A tryptophan, the only one in the chain, sits in a loop at the site considered here on the bacterial transcription elongation factor GreA. Facing it is a helical minibinder of 94 residues. All the structures are computed, so read every effect on binding as a prediction rather than a measurement.

Target: MADEVMLSREGYDKLAKELEMLKMVERPRIADNIREAKSHGDLRENAMYHEAKLNQQRLEGRIADLEKTLQFAKVIDPSQMSGAHLGSRVKLADLEWGGELTIDLVGAFEADPLEDRISITSPMGAALLEKNVGDEIEVEAPAGTQRYRILAID

Starting binder: MSERERRALRGFRRAFEAGARLKEEEGASVEEVRRRIKREIARVFVFNDPEDVGEGALRVLEEWRRNPAGSYDEEVREVIREAIDDIIEAYRSR

Predicted complex (target, then binder):
Amino acid sequence: MADEVMLSREGYDKLAKELEMLKMVERPRIADNIREAKSHGDLRENAMYHEAKLNQQRLEGRIADLEKTLQFAKVIDPSQMSGAHLGSRVKLADLEWGGELTIDLVGAFEADPLEDRISITSPMGAALLEKNVGDEIEVEAPAGTQRYRILAID
Amino acid sequence: MSERERRALRGFRRAFEAGARLKEEEGASVEEVRRRIKREIARVFVFNDPEDVGEGALRVLEEWRRNPAGSYDEEVREVIREAIDDIIEAYRSR
Repeated sequence: MADEVMLSREGYDKLAKELEMLKMVERPRIADNIREAKSHGDLRENAMYHEAKLNQQRLEGRIADLEKTLQFAKVIDPSQMSGAHLGSRVKLADLEWGGELTIDLVGAFEADPLEDRISITSPMGAALLEKNVGDEIEVEAPAGTQRYRILAID
Repeated sequence: MSERERRALRGFRRAFEAGARLKEEEGASVEEVRRRIKREIARVFVFNDPEDVGEGALRVLEEWRRNPAGSYDEEVREVIREAIDDIIEAYRSR
């Protein structure tokens, strides 16, 4: 539970495709490079061999990271959620300061507030979950409560 | 300082820049600048986990207060100083 990685279907599929490409294409290619480098003499002094081994280590590290991520991934299906959810694009009216903003609700690892990709675990993201168009939300922040109204969802 | 903390700081700096451009490029009043900066700062507050802004970030804000960024005119600089004071007070009061 605490180790789960939240991903959209598209995010999961993208990582799975990368993992498959690394295993099916890069791993054999690097194995071939190591085999070719071995054919050129003293392995200790062979720069080609050492570079290939370094690339193998980087590759195996990336593969291990992806396998762990996908092993603990929980794919969030938007069709099983009501209102604003992971993957929603939400348009809001700012009831405290005026104006509008549009944000994308994403998982914590995909978050980039500077690009309006807001984590579902942030104060704003958590307050928006399962809310509907027309709802007013109150978001607790260090400077006090901020109020918004949902104008549109995706 | 963490990457999330650096991102929060960049959010605050972007808020100050947005207000400054409003005055310098669109002729906005000082009050319009202040309102814009306060709105953008409030967004940084709700977009980021409060735990991601610690004393390291607050010290950077103090440095910015003493030497506000850019070539902004003095009215904009004063608004930015006020905003920085508000940000620091908000995080230190919680």

Initially, the binder's first helix rests against target Leu114, while its second runs from target Trp97 to a nonpolar patch around target Met124. Each candidate is made from the incumbent, the best design so far, and compared with it.

## Candidate 1: F47R and A90P

Problem: If we introduce F47R and A90P, should we expect the binder to improve?

Solution: No, expect a large decline. Binder Phe47, ending helix 2, lies among target Leu101, Pro113, Ile118 and Met124. Arginine forms a salt bridge to target Asp116 but leaves Leu101 and Pro113. In helix 4, Pro90 nearly loses alanine's contact with target Pro142. A charge in a greasy patch and a proline in a helix are both plausible causes.

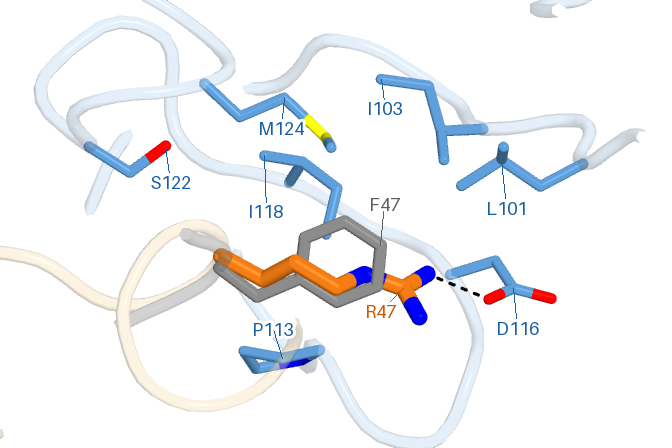
F47R near target Asp116, Ile118 and Met124, with the old side chain gray, the new one orange and target residues blue. In every panel, a dashed line is a polar contact in that particular model; only those that persist from model to model count as bonds in the text.

## Candidate 2: R14G and A90N

Problem: Should we expect R14G with A90N to boost binding?

Solution: No, a decline is predicted. Glycine removes the contact between binder Arg14, in helix 1, and target Leu114, while binder Asn90 still meets target Pro142. Both new residues favor helices less than those they replace, so either may contribute.

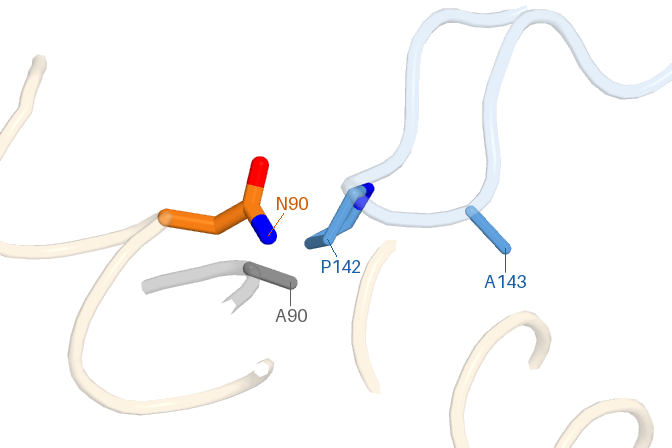
A90N beside target Pro142 and Ala143.

## Candidate 3: R7Q and Y91H

Problem: Gain, loss or no change from R7Q with Y91H?

Solution: No real change is predicted. In helix 1, Arg7 only grazes the target, whereas glutamine hydrogen-bonds to the backbone of target Ala111 and rests on Pro113. Binder position 91 has no lasting contact either way. The added contacts bring no evident benefit, and the incumbent stays.

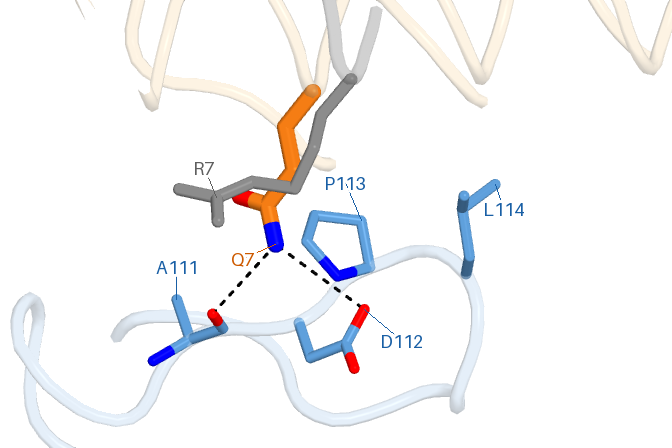
R7Q beside target Ala111, Asp112, Pro113 and Leu114.

## Candidate 4: R7E and P50K

Problem: Should the candidate with R7E and P50K bind worse than the incumbent?

Solution: No, it is predicted to bind about as well. Binder Glu7 puts a negative charge near target Asp112, and binder Arg10 leaves target Leu114. In the binder's loop, Lys50 keeps proline's contact with target Pro123, and Asp49 gains a hydrogen bond to target Ser119. These effects may be small or may cancel.

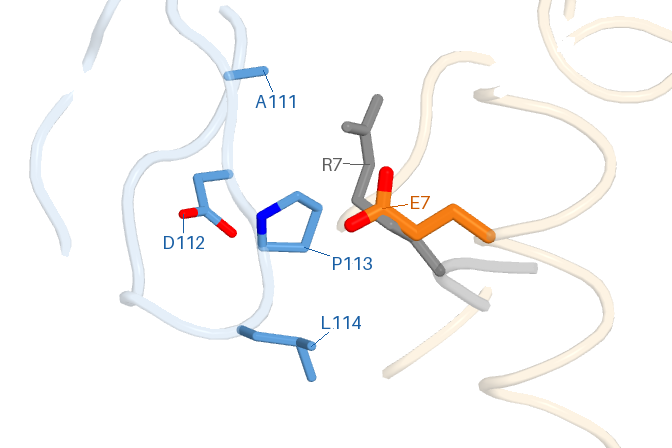
R7E near target Asp112 and Leu114.

## Candidate 5: R10E and R21E

Problem: Would R10E with R21E make binding weaker or stronger?

Solution: Stronger, by prediction, and this becomes the incumbent. Both mutations lie in helix 1. Glu10 rests on target Leu114 as arginine does, and neither residue at 21 holds a target contact. Nearby, binder Arg7 gains a salt bridge to target Asp112 and settles against Leu114. Glutamate one turn away may orient that arginine, or ease repulsion within an arginine-rich helix, but the two mutations cannot be credited separately.

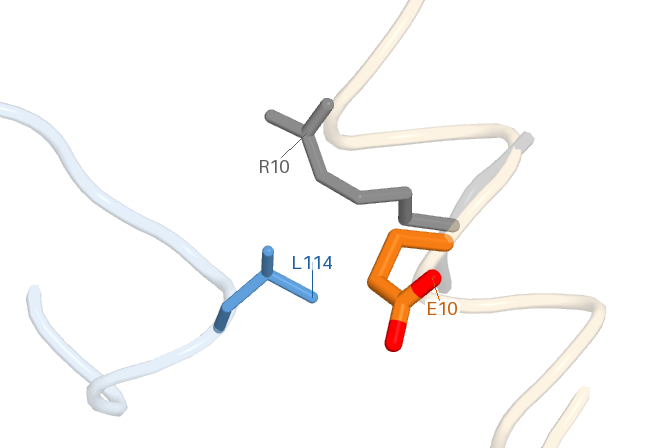
R10E against target Leu114.

## Candidate 6: E10L and R43N

Problem: If we introduce E10L and R43N, should the binder improve?

Solution: No, expect a decline. In helix 2, Arg43 pairs with target Asp94 and lies against Leu101; the shorter asparagine loses both and merely brushes target Tyr148. Binder Leu10 still meets target Leu114, but binder Arg7 slips off it. Either mutation could be responsible.

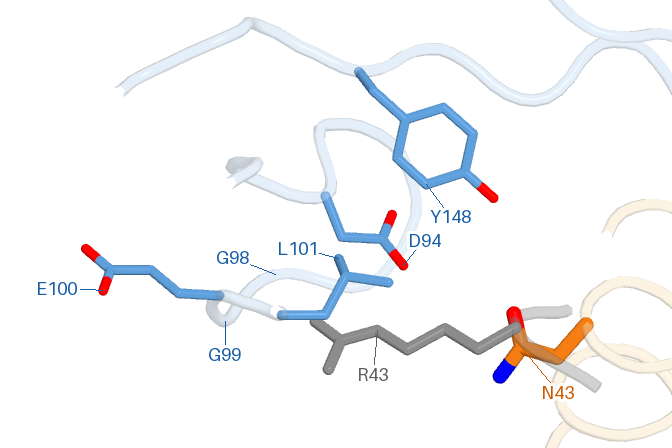
R43N among target Asp94, Leu101 and Tyr148.

## Candidate 7: A42G and F47M

Problem: Should we expect a boost from A42G and F47M?

Solution: No, expect little change. In helix 2, Gly42 loosens alanine's contact with target Gln146. Binder Met47 keeps target Ile118 and Met124 but gives up Leu101, Ile103 and Pro113. A flexible nonpolar chain apparently covers enough of this patch, perhaps helped by a new contact between binder Lys38 and target Ala143.

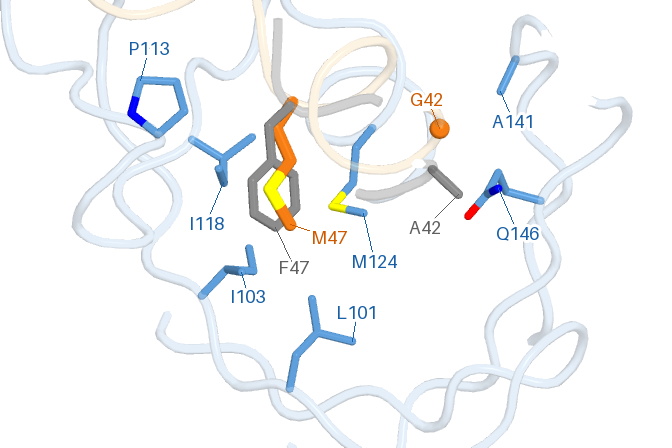
F47M and A42G with target Ile118, Met124 and Gln146.

## Candidate 8: R14L and R43I

Problem: Do R14L and R43I bring gain, loss or no change?

Solution: Essentially no change in predicted binding. Binder Leu14 and Ile43 only skim target Leu114 and Leu101, respectively, where the arginines make fuller contact. The salt bridge to target Asp94 disappears too, which suggests that its loss alone does not explain candidate 6.

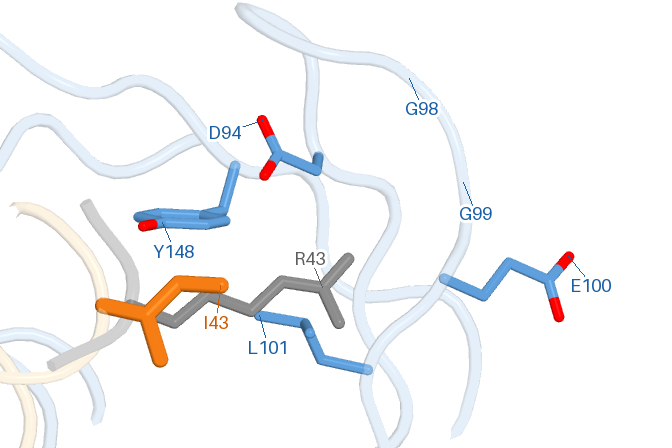
R43I near target Asp94 and Leu101.

## Candidate 9: R35H and F47T

Problem: Should the R35H and F47T candidate bind worse than the incumbent?

Solution: No, modelled binding is about the same. In helix 2, His35 takes over arginine's contact with target Trp97; both offer a flat group suited to an aromatic neighbor. Binder Thr47, like methionine, retains only target Ile118 and Met124. The phenyl ring seems dispensable in this setting.

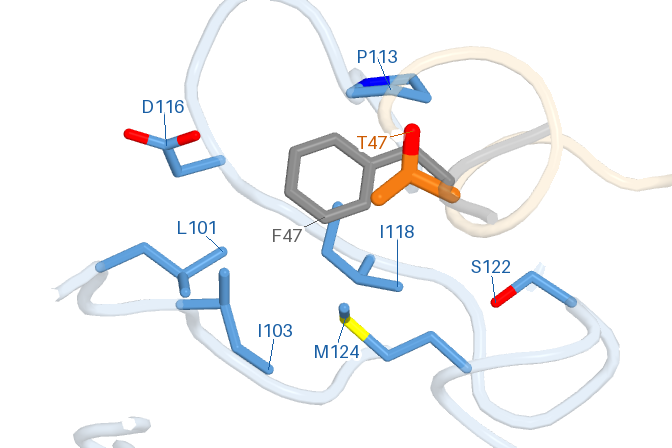
F47T beside target Leu101, Ile118 and Met124.

## Candidate 10: R39H and F45L

Problem: Would R39H with F45L, both in helix 2, bind more weakly or more strongly?

Solution: Probably neither; the predictions are roughly equal. Binder His39 stays on target Trp97 and trades arginine's hydrogen bond to the Gly98 backbone for bonds to target Asp94 and Gln146. Binder Leu45 keeps target Pro142 and exchanges Ala143 for Ala141. Other contacts come and go, so the interface looks rearranged without net benefit.

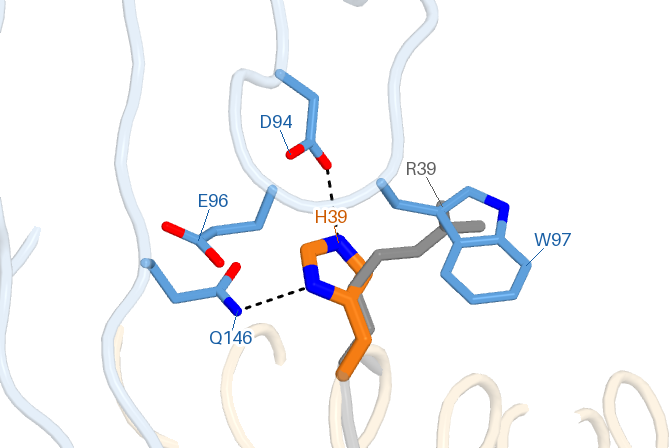
R39H near target Asp94, Trp97 and Gln146, with the old binder laid onto the new pose.

## Candidate 11: E10N and A90P

Problem: With E10N and A90P, should we expect improvement?

Solution: No, expect weaker binding. Binder Asn10 hardly reaches target Leu114, and binder Arg7 loses both that leucine and its salt bridge to target Asp112. Binder Pro90 keeps target Pro142 but not Ala143. Proline lacks the backbone hydrogen a helix uses, so distortion of helix 4 may add to the losses along helix 1.

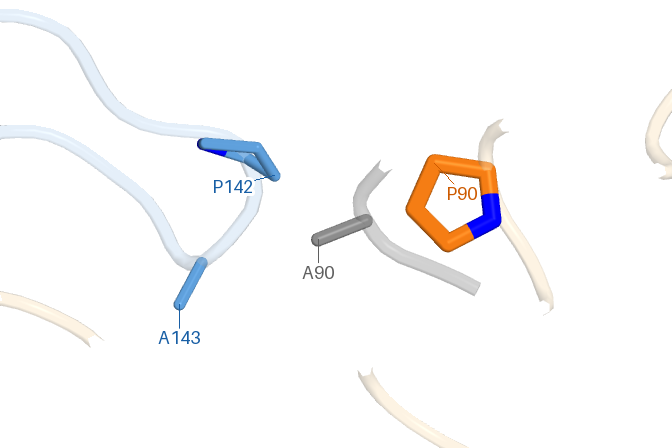
A90P next to target Pro142 and Ala143.

## Candidate 12: R7Q and N48H

Problem: Is a boost likely from R7Q and N48H?

Solution: No, expect much the same binding. Binder Gln7 gives up arginine's bonds to target Ala111 and Asp112, leaving only glancing contact. In the loop, His48 sits on target Pro113 as asparagine does. This cautions us against explaining candidate 5 by the Arg7 salt bridge alone.

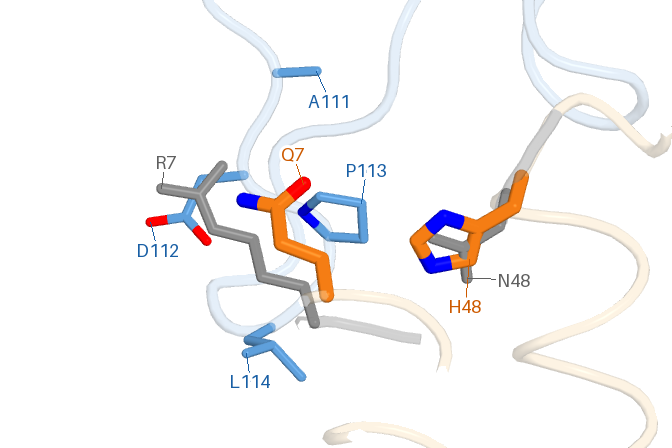
R7Q and N48H around target Ala111, Asp112 and Pro113.

## Candidate 13: V46A and D49E

Problem: Gain, loss or no change from V46A with D49E?

Solution: A predicted gain, and both mutations join R10E and R21E in the incumbent. In the binder's loop, Asp49 only brushes target Pro123, while Glu49 hydrogen-bonds to target Ser119 and Thr121 and lies against Ser122. Its extra methylene plausibly brings the carboxylate within reach of both hydroxyl partners. Binder Ala46 keeps valine's backbone hydrogen bond and packing with target Met124 but sheds Val139 and Gln146, and binder Ala42 gains a backbone hydrogen bond to that glutamine. The smaller side chain may let helix 2 settle, though neither mutation is tested alone.

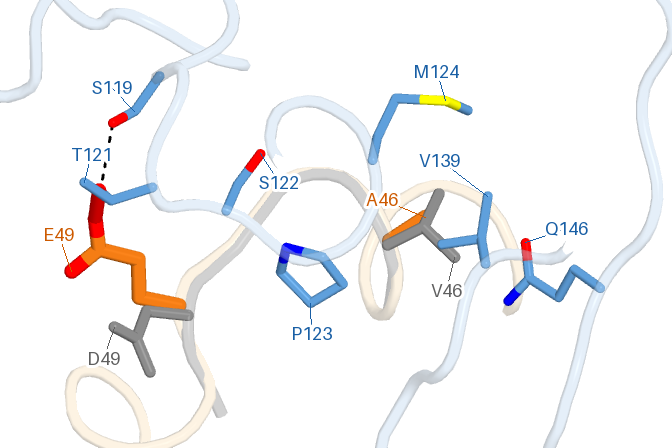
V46A and D49E with target Ser119, Thr121, Met124 and Val139.

## Candidate 14: R39D and R43Y

Problem: Should R39D with R43Y bind worse than the incumbent?

Solution: Yes, far worse, by prediction. Binder Asp39 still touches target Trp97 but places a negative charge near target Asp94. Binder Tyr43 keeps arginine's contact with target Leu101, adds Tyr148 and hydrogen-bonds to Asp94. Repulsion between the carboxylates may outweigh those additions, although the bulky tyrosine could carry its own cost.

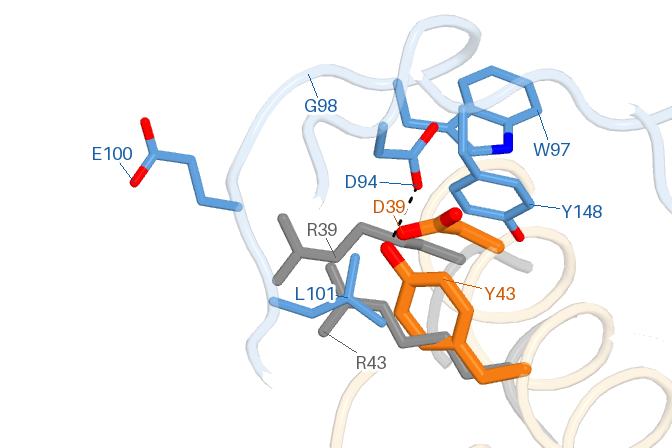
R43Y and R39D among target Asp94, Trp97, Leu101 and Tyr148.

## Candidate 15: E10Q and R39L

Problem: Would E10Q with R39L weaken binding or strengthen it?

Solution: Weaker binding is predicted. Binder Gln10 still meets target Leu114, and binder Leu39 still meets target Trp97, so their own contacts do not explain the result. Each mutation removes a charge, which may matter, and the binder's loop loses contact with target Ser122 and Pro142.

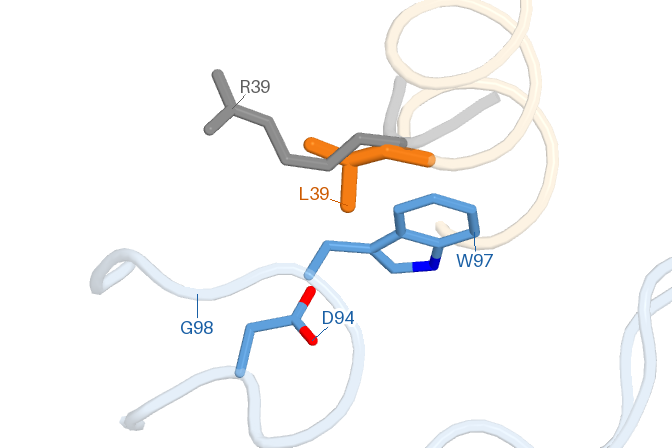
R39L beside target Asp94, Trp97 and Gly98.

## Candidate 16: F47L and Y91M

Problem: If we introduce F47L and Y91M, should we expect a better binder?

Solution: No, expect a decline. Binder Leu47 retains only target Ile118 and Met124, and binder Ala46 loses its packing against that methionine. In the incumbent, Tyr91 rests on target Pro142, a contact Met91 does not hold. Since methionine and threonine at 47 shed the same contacts without evident cost, the loss may involve position 91 or leucine's particular shape.

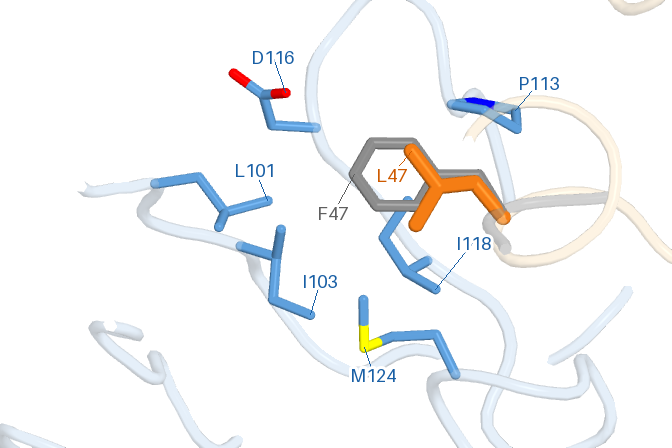
F47L among target Leu101, Pro113, Ile118 and Met124.

## What GreA wants from a binder

The best design overall is candidate 13, carrying R10E, R21E, V46A and D49E. It is predicted to bind better than the start, and its interface is modelled with confidence.

Final binder: MSERERRALEGFRRAFEAGAELKEEEGASVEEVRRRIKREIARVFAFNEPEDVGEGALRVLEEWRRNPAGSYDEEVREVIREAIDDIIEAYRSR

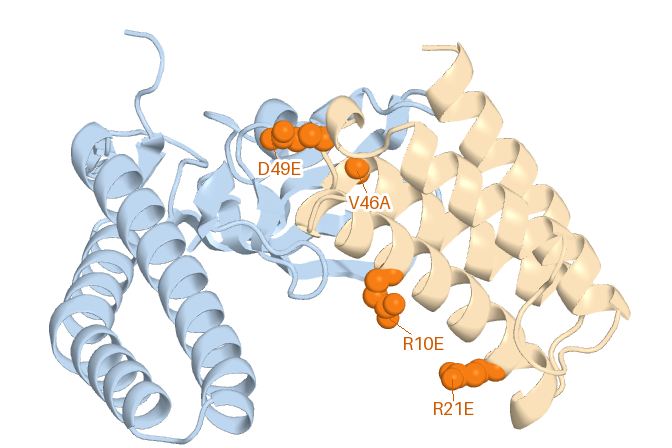
The final complex, with the target pale blue, the binder pale orange and side chains that differ from the start as orange spheres.

At the center, the predictions favor an uncharged side chain at binder position 47 against target Ile118 and Met124, with phenylalanine covering the patch most broadly. Beside it, they favor a small residue at 46, its backbone bonded to target Met124, paired with a glutamate at 49 that reaches target Ser119 and Thr121.

Around this center, they favor binder Glu10 by target Leu114, introduced together with Glu21; every candidate replacing Glu10 declines, though always alongside another mutation. Arginine or histidine at binder positions 35 and 39 suits target Trp97, and binder Phe45, Ala90 and Tyr91 give target Pro142 nonpolar surfaces to rest on. Binder position 7 is comparatively tolerant.

With the caution that all mutations come in pairs, the predictions argue against arginine at binder position 47, an acid at 39 near target Asp94, and poor helix formers at binder positions 14 and 90. An added salt bridge or hydrogen bond does not by itself promise better predicted binding.